User: An isoleucine on a strand of my target, a DUF503 domain-containing protein from Thermoleophilia, faces a phenylalanine of an 89-residue helical minibinder. How do substitutions around this site affect binding?

Target: MGCGHVGILTVDLHLPVGSSLKAKRKELLRVKSALTRRFACAVAEVDHHELWQRARLTLALVSRTAGESDQRLAEVSRWLHGDEAFQVVGEASEIVAVQAGDA

Starting binder: MEEEELRERRRKELKEAIEYAVDKVLEQLKAEGEIDGEEAKRLRKELAERFAKVVLRLAEAKGEPIDGDESLKDIAKAAVEEFEENLKQ

Predicted starting complex, target first:
């Protein structure tokens, strides 16, 4: 009874112009908030916390089917690529099927 | 010395980020009735490893050794050790 699928997406973001660390953190908070509220993703920063022009985020979402997870990850990726402040400079993803226990 | 401190900080931050993401996913799966507490304990290690693999795959594609393969192995190991400690409770 496999009932859920976890979509994992990790992205590298680049903030291209003479930003401060404060400006990066403001834009990153905006992106993380949107990922949480609009896409129902769990999201965390995984690297580059002290760099002005880079951020690496990992995010996950839970869906009932692999196809739904794939669609939702594609929507998130498309949204991120459309952002005017950050450029997506790399991404990787995987969908993990969650098995219910033997019970 | 400074380089070692930076590596340790990045390792800790990566570990905390992966653990946070895993815990949020497990909370959602439990809340939706898809898994129970025992299943969550089992899945914690697997999910942490899968998050780590995705991060590694991205870093490798960009030609960046994370600090890097050893840090990801350490993170997976730490998640397993935390899981085992919780079982003793």
């Amino acid at each position: 009874m496999g009932c859920g699928h976890v979509g994992i997406l990790t992205v590298d973001l680049h903030l291209p112009v003479g930003s401060s660390l404060k400006a990066k953190r403001k834009e990153l908070l905006r992106v993380k908030s949107a990922l949480t509220r609009r896409f129902a993703c769990a999201v965390a920063e995984v690297d580059h916390h002290e760099l002005w022009q880079r951020a690496r985020l990992t995010l996950a979402l839970v869906s009932r089917t692999a196809g739904e997870s794939d669609q939702r990850l594609a929507e998130v990726s498309r949204w991120l690529h459309g952002d005017e402040a950050f450029q997506v400079v790399g991404e990787a993803s995987e969908i993990v099927a969650v098995q219910a226990g033997d019970a | 010395m400074e380089e070692e401190e930076l590596r340790e900080r990045r390792r800790k931050e990566l570990k905390e980020a992966i653990e946070y993401a895993v815990d949020k996913v497990l909370e959602q799966l439990k809340a939706e009735g898809e898994i129970d507490g025992e299943e969550a304990k089992r899945l914690r290690k697997e999910l942490a490893e899968r998050f780590a693999k995705v991060v590694l795959r991205l870093a490798e594609a960009k030609g960046e050794p994370i600090d890097g393969d050893e840090s990801l192995k350490d993170i997976a190991k730490a998640a397993v050790e935390e899981f085992e400690e919780n079982l003793k409770q």

Reply: All structures and binding effects here come from computational prediction, not laboratory testing. Each step is compared with the baseline, the best design so far.

User: Is E39→R, in binder helix 2, affinity-enhancing, affinity-reducing or affinity-neutral?

Reply: Affinity-neutral, by prediction. E39 only grazes target A100, and arginine only grazes Q99, so reversing the charge probably has little to disturb. The baseline stays.

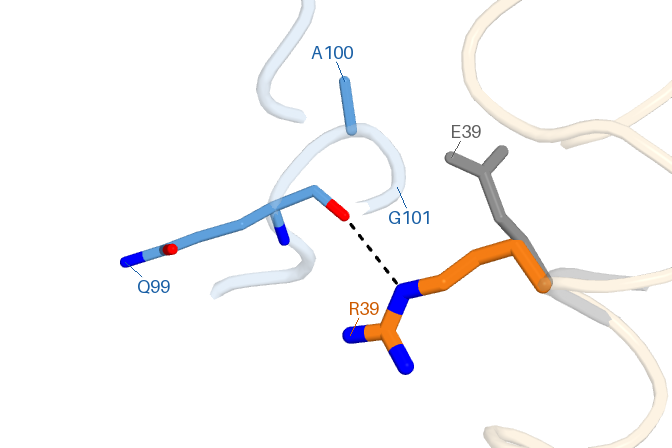
E39→R near target Q99, A100 and G101, with the old side chain gray, the new one orange and target residues blue. In every panel, a dashed line is a polar contact in that particular model; the description keeps to bonds found in a majority of the models.

User: Do L14→F in helix 1, with R50→F and L58→K in helix 2, make the association less stable?

Reply: Yes, far less stable in the model, which cannot place this variant reliably. In the baseline, L14 rests against target V46, R50 pairs with E94, and L58 covers T10, V11, D12, G90 and E91. Added bulk, a lost salt bridge or a buried charge could each contribute.

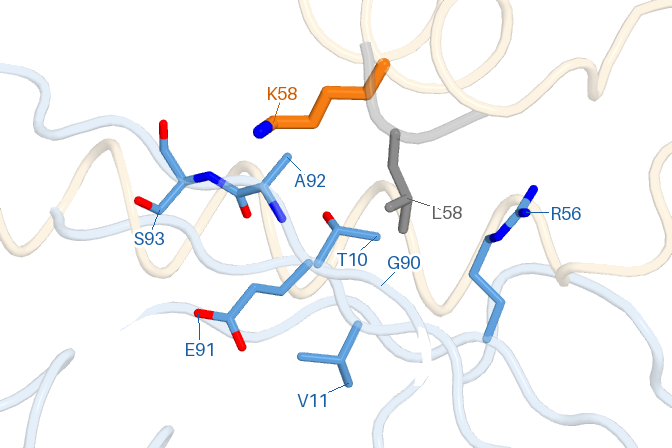
L58→K, laid onto the baseline pose, near target T10, V11, G90 and E91.

User: True or false: with L14→W and A17→Y in helix 1, plus E39→Q, the binder no longer binds as well.

Reply: True, predicted binding is much poorer. Y17 keeps alanine's contact with target V46, but W14 nearly loses leucine's, while Q39 settles against A100. Two large rings may crowd V46, though neither is tested alone.

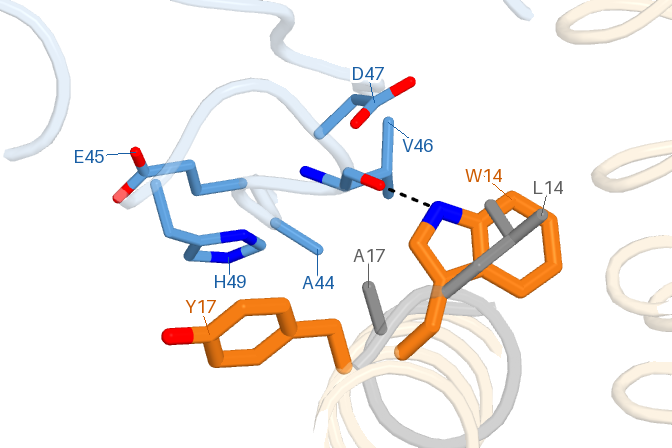
A17→Y and L14→W beside target A44, E45 and V46.

User: Suppose E13→K in helix 1, R50→I and the loop substitution E64→Q are introduced. What happens?

Reply: Binding is expected to weaken greatly, and no dependable pose emerges. Originally E13 hydrogen-bonds to target H49, while R50 and E64 form salt bridges with E94 and R56. All three charges change, so the cost cannot be divided among them.

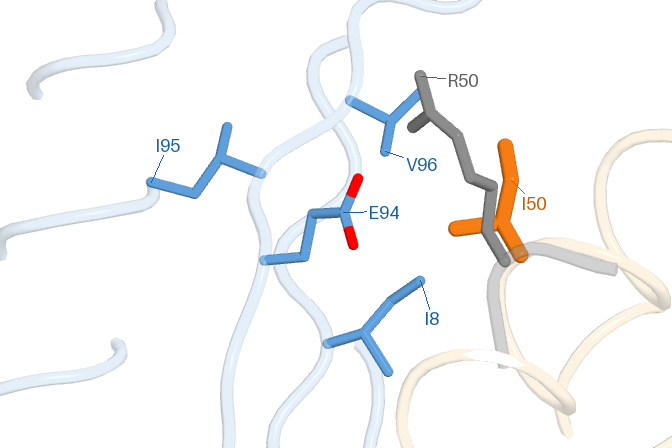
R50→I near target I8, E94 and V96.

User: Do R50→Q, V54→I in helix 2 and K62→L in the following loop disrupt the association?

Reply: Yes, severely in the prediction, leaving the arrangement uncertain. R50 and K62 can no longer pair with target E94 and D12, and a larger residue must fit where V54 meets I8, A92 and S93. Any of these might matter.

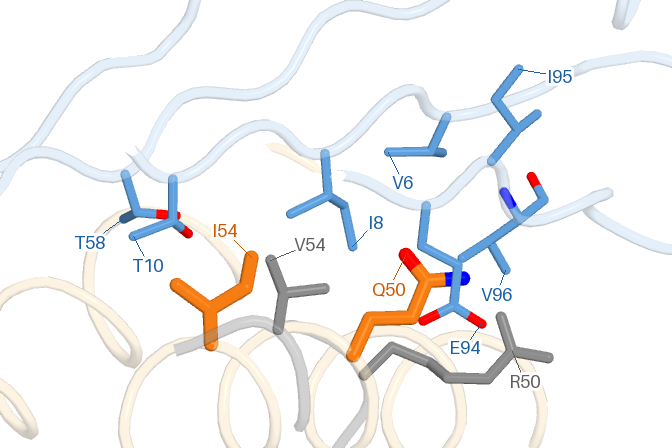
V54→I and R50→Q, laid onto the baseline pose, near target I8, E94 and V96.

User: How would you categorise K62→L alone?

Reply: As affinity-reducing in the model. Leucine still touches target D12, but loses lysine's salt bridge to it and hydrogen bond to the V89 backbone. Those polar links apparently outweigh lysine's unfavorable proximity to positive R54.

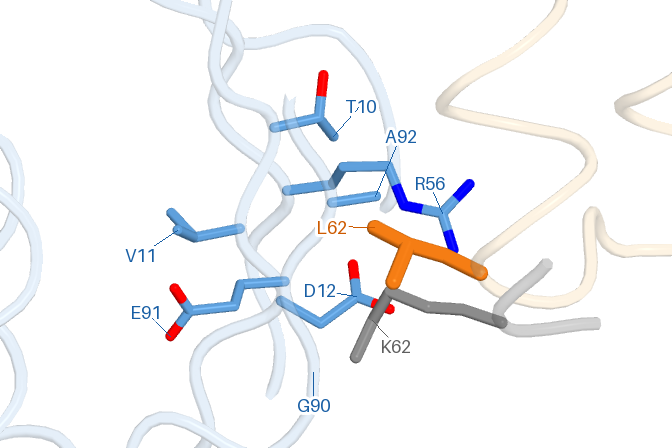
K62→L near target D12 and G90, with the old binder laid onto the new pose.

User: Does F51→Y, in helix 2, destabilise the complex?

Reply: Yes, predicted stability falls sharply, with no trustworthy placement. F51 lies against target I8, T58 and A60. Tyrosine adds only a hydroxyl, suggesting that this largely nonpolar patch lacks room or a hydrogen-bond partner for it.

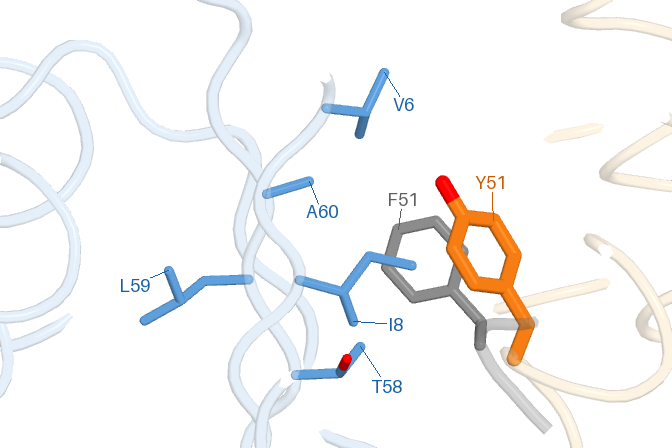
F51→Y, laid onto the baseline pose, near target I8, T58 and A60.

User: True or false: E13→D, F51→A and E64→P leave the binder binding less well.

Reply: True, far less well by prediction, and the pose is unresolved. Alanine removes the ring covering target I8, aspartate shortens the reach toward H49, and proline cannot pair with R56. Losing the ring is a plausible cause, but it is not isolated.

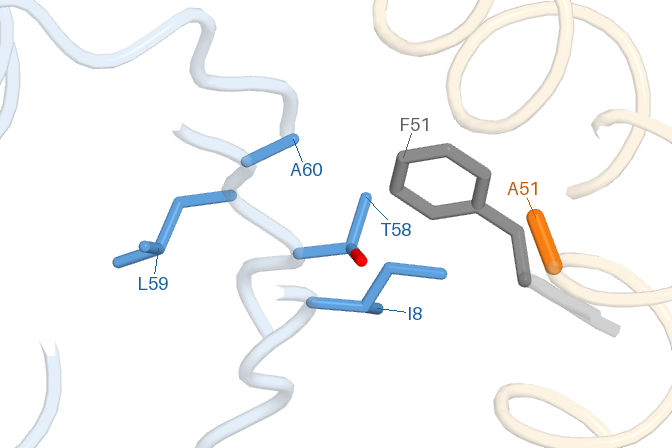
F51→A, laid onto the baseline pose, near target I8, T58 and A60.

User: What would happen with R10→Y in helix 1, plus E39→D and V55→I in helix 2?

Reply: Binding would probably weaken a great deal. The binder adopts a different pose, in which Y10 trades arginine's salt bridge with target D47 for contacts with E45, D47 and H49 and a hydrogen bond to D47's backbone. Positions 39 and 55 remain marginal. New contacts need not mean a better fit.

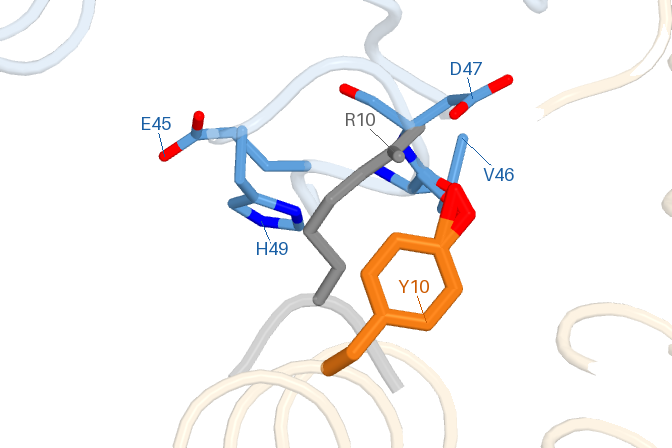
R10→Y near target E45, D47 and H49, with the old binder laid onto the new pose.

User: Does L58→V disrupt the association?

Reply: No, the modelled association is essentially unaffected. Valine keeps target T10, D12 and E91, gives up V11 and G90, and reaches A92. A smaller aliphatic residue seems adequate here, but the baseline keeps leucine.

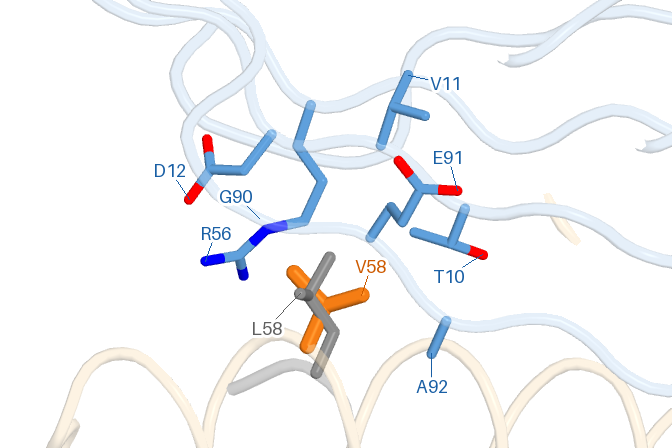
L58→V among target T10, D12, E91 and A92.

User: Which category fits A17→G and A21→V in helix 1, with D67→E in the loop after helix 2?

Reply: Affinity-enhancing, as computed. Where A21 hardly reaches the target, valine sits against A42, V43, A44 and A60. G17 loosens its contact with V46, and position 67 has no consistent partner before or after. Valine filling a nonpolar gap is the likeliest explanation, although unproven. All three enter the baseline.

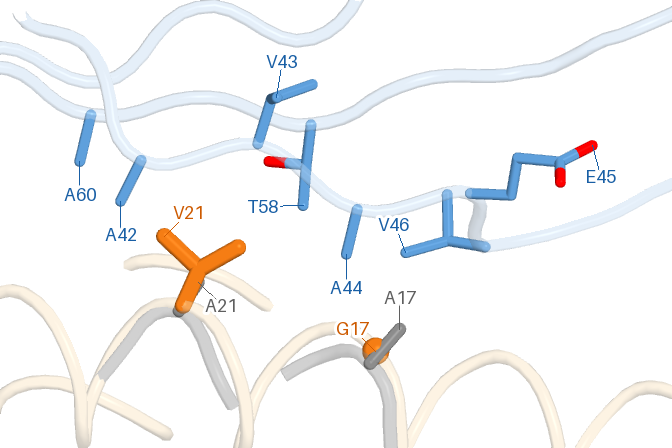
A21→V and A17→G along target A42, V43, A44 and V46.

User: Is the complex less stable with R10→H, the loop substitution G33→L and R57→F in helix 2?

Reply: Yes, the model makes it less stable. H10 loses the salt bridge to target D47, and F57 exchanges a hydrogen bond to the S93 backbone for contact with A92. L33 newly touches G2 and C3, which apparently does not compensate.

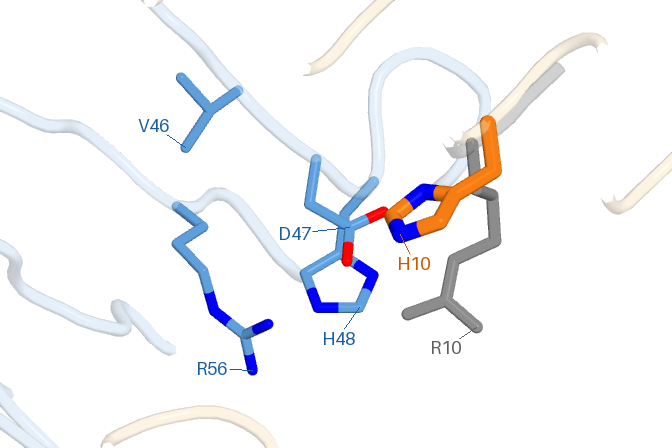
R10→H near target D47 and R56.

User: True or false: R10→S, E13→Y and the loop substitution I35→F make binding poorer.

Reply: True, according to the prediction. Y13 stays against target H49 but hydrogen-bonds to E50 instead, and F35 gains A100. Serine gives up the D47 salt bridge. Every replacement of R10 so far accompanies a decline, though always alongside other substitutions.

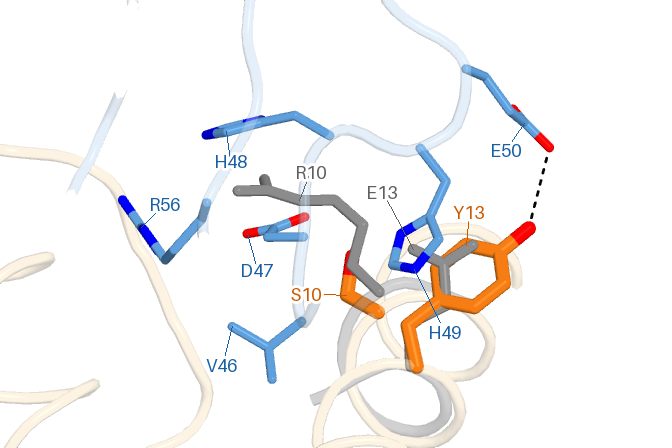
E13→Y and R10→S near target D47, H49 and E50.

User: Suppose L72→S is introduced in helix 3. What follows?

Reply: Binding would likely improve. Leucine merely leans against target R56, whereas serine hydrogen-bonds to it, and a hydroxyl plausibly suits that charged side chain better. Binder R10 also no longer sits near R56, nor E13 near D47, which may ease repulsion. S72 joins the baseline.

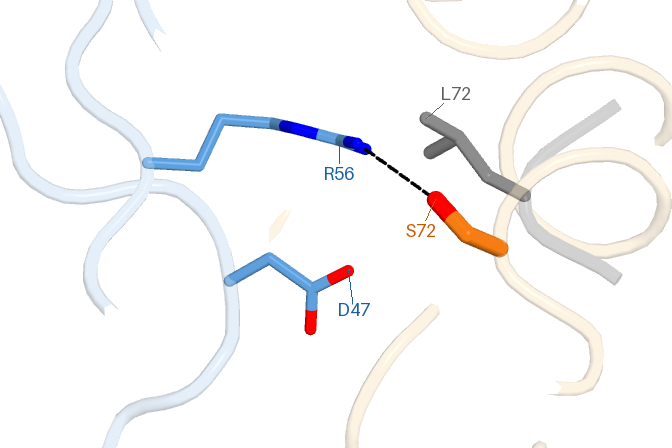
L72→S near target R56 and D47.

User: Do L29→A in helix 1, E34→Y in the next loop and E46→L in helix 2 disrupt the association?

Reply: No, the prediction hardly moves. Y34 swaps a hydrogen bond to target G2's backbone for one to R64's, and spreads over C3, G4, V62, S63 and R64. A29 meets V62, which leucine only brushed, and position 46 stays clear of the target. The broader contact brings no net gain, so the baseline stands.

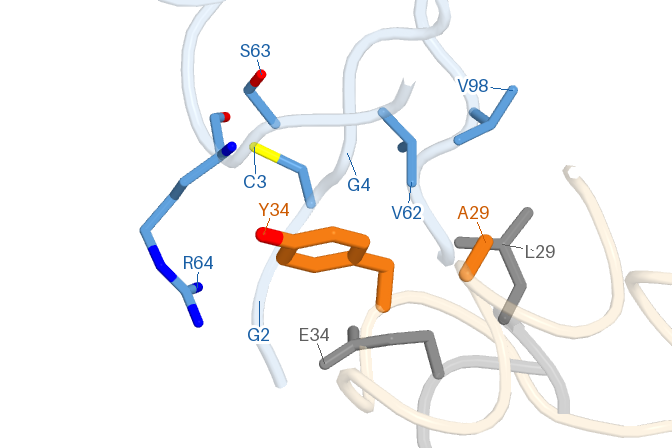
E34→Y and L29→A near target C3, G4, V62 and R64.

User: How would you categorise I18→V in helix 1, with E34→Y and L58→V?

Reply: Affinity-neutral in the model. Position 18 skims target V46 either way, and Y34 trades the G2 hydrogen bond for contact with C3 and G4. V58 loses V11 and R56 but gains A92, consistent with its earlier tolerance. None is kept.

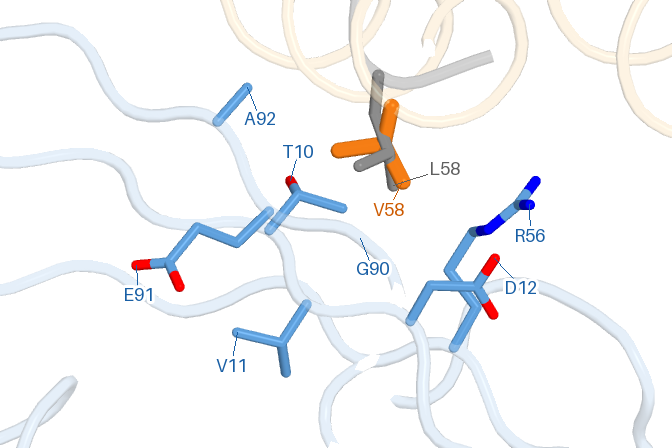
L58→V near target T10, D12, G90, E91 and A92.

User: Does L43→M, in helix 2, make the association less stable?

Reply: No, computed stability is similar. Both side chains rest against target V98, and their comparable size and nonpolar character probably make them interchangeable. Leucine stays.

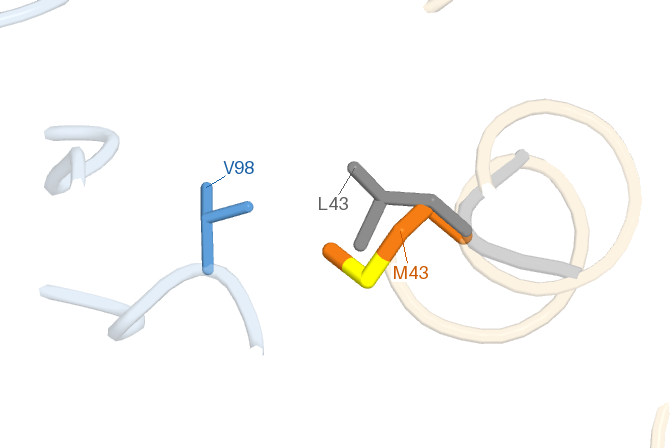
L43→M beside target V98.

User: True or false: with E46→K and the loop substitutions I66→P and E67→D, the binder binds less well.

Reply: False, it is predicted to bind roughly as well. K46 gains a salt bridge with target D102. However, P66 loses isoleucine's contacts with R54 and V89, and position 67 loses its backbone hydrogen bond to R54. These changes may cancel, and the baseline is unchanged.

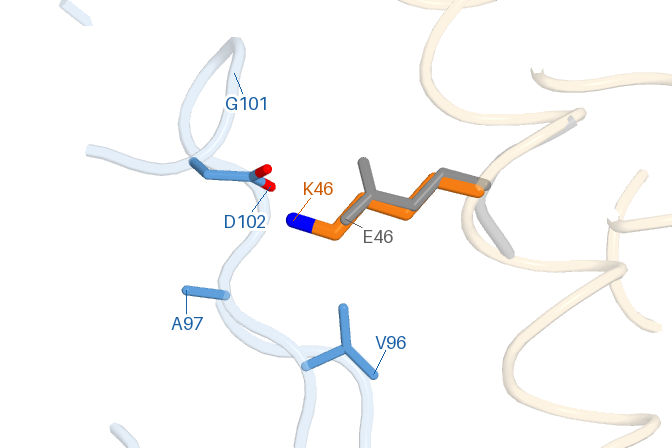
E46→K near target G101 and D102.

User: What would happen with V54→I, L58→F and the loop substitution D69→E?

Reply: Binding would probably weaken. I54 keeps target I8 but trades A92 for E94, F58 trades V11 for A92, and E69 loses aspartate's salt bridge with R54. Binder L47 also leaves V6 and V96, and F51 leaves T58. The added bulk may unseat helix 2, though the lost salt bridge could matter too.

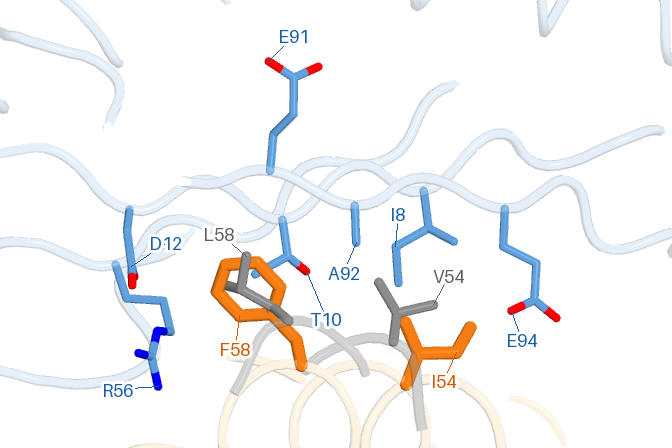
L58→F and V54→I near target I8, T10, A92 and E94.

User: Which design is best overall?

Reply: The baseline carrying A17→G, A21→V, D67→E and L72→S. It is predicted to bind far better than the start, with a confidently modelled interface.

Final binder: MEEEELRERRRKELKEGIEYVVDKVLEQLKAEGEIDGEEAKRLRKELAERFAKVVLRLAEAKGEPIEGDESSKDIAKAAVEEFEENLKQ

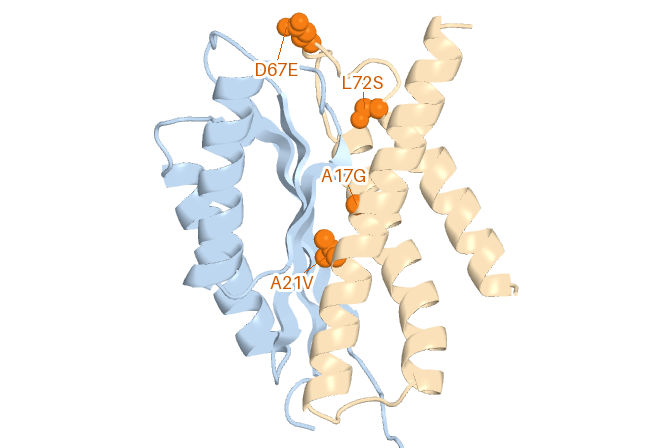
The final complex, with the target pale blue, the binder pale orange and side chains that differ from the start as orange spheres.

User: So what does this target want from a binder?

Reply: The predictions favor closely fitted nonpolar side chains across its strands: binder F51 over target I8, T58 and A60, V21 against A42 to A44, V54 beside I8, and L14 on V46. Leucine or valine serves at 58, and leucine or methionine at 43.

Around that core they favor polar partners, most clearly binder K62 for target D12 and S72 for R56. Binder R10, R50 and D69, paired with target D47, E94 and R54, also look worth keeping, though that evidence comes from combined substitutions.

They disfavor tyrosine at 51 and leucine at 62 and, less certainly, large rings at 14 and 17 or added bulk at 54 and 58. Extra contacts at the edges, from positions 34 and 46, bring no net predicted benefit in the combinations tried.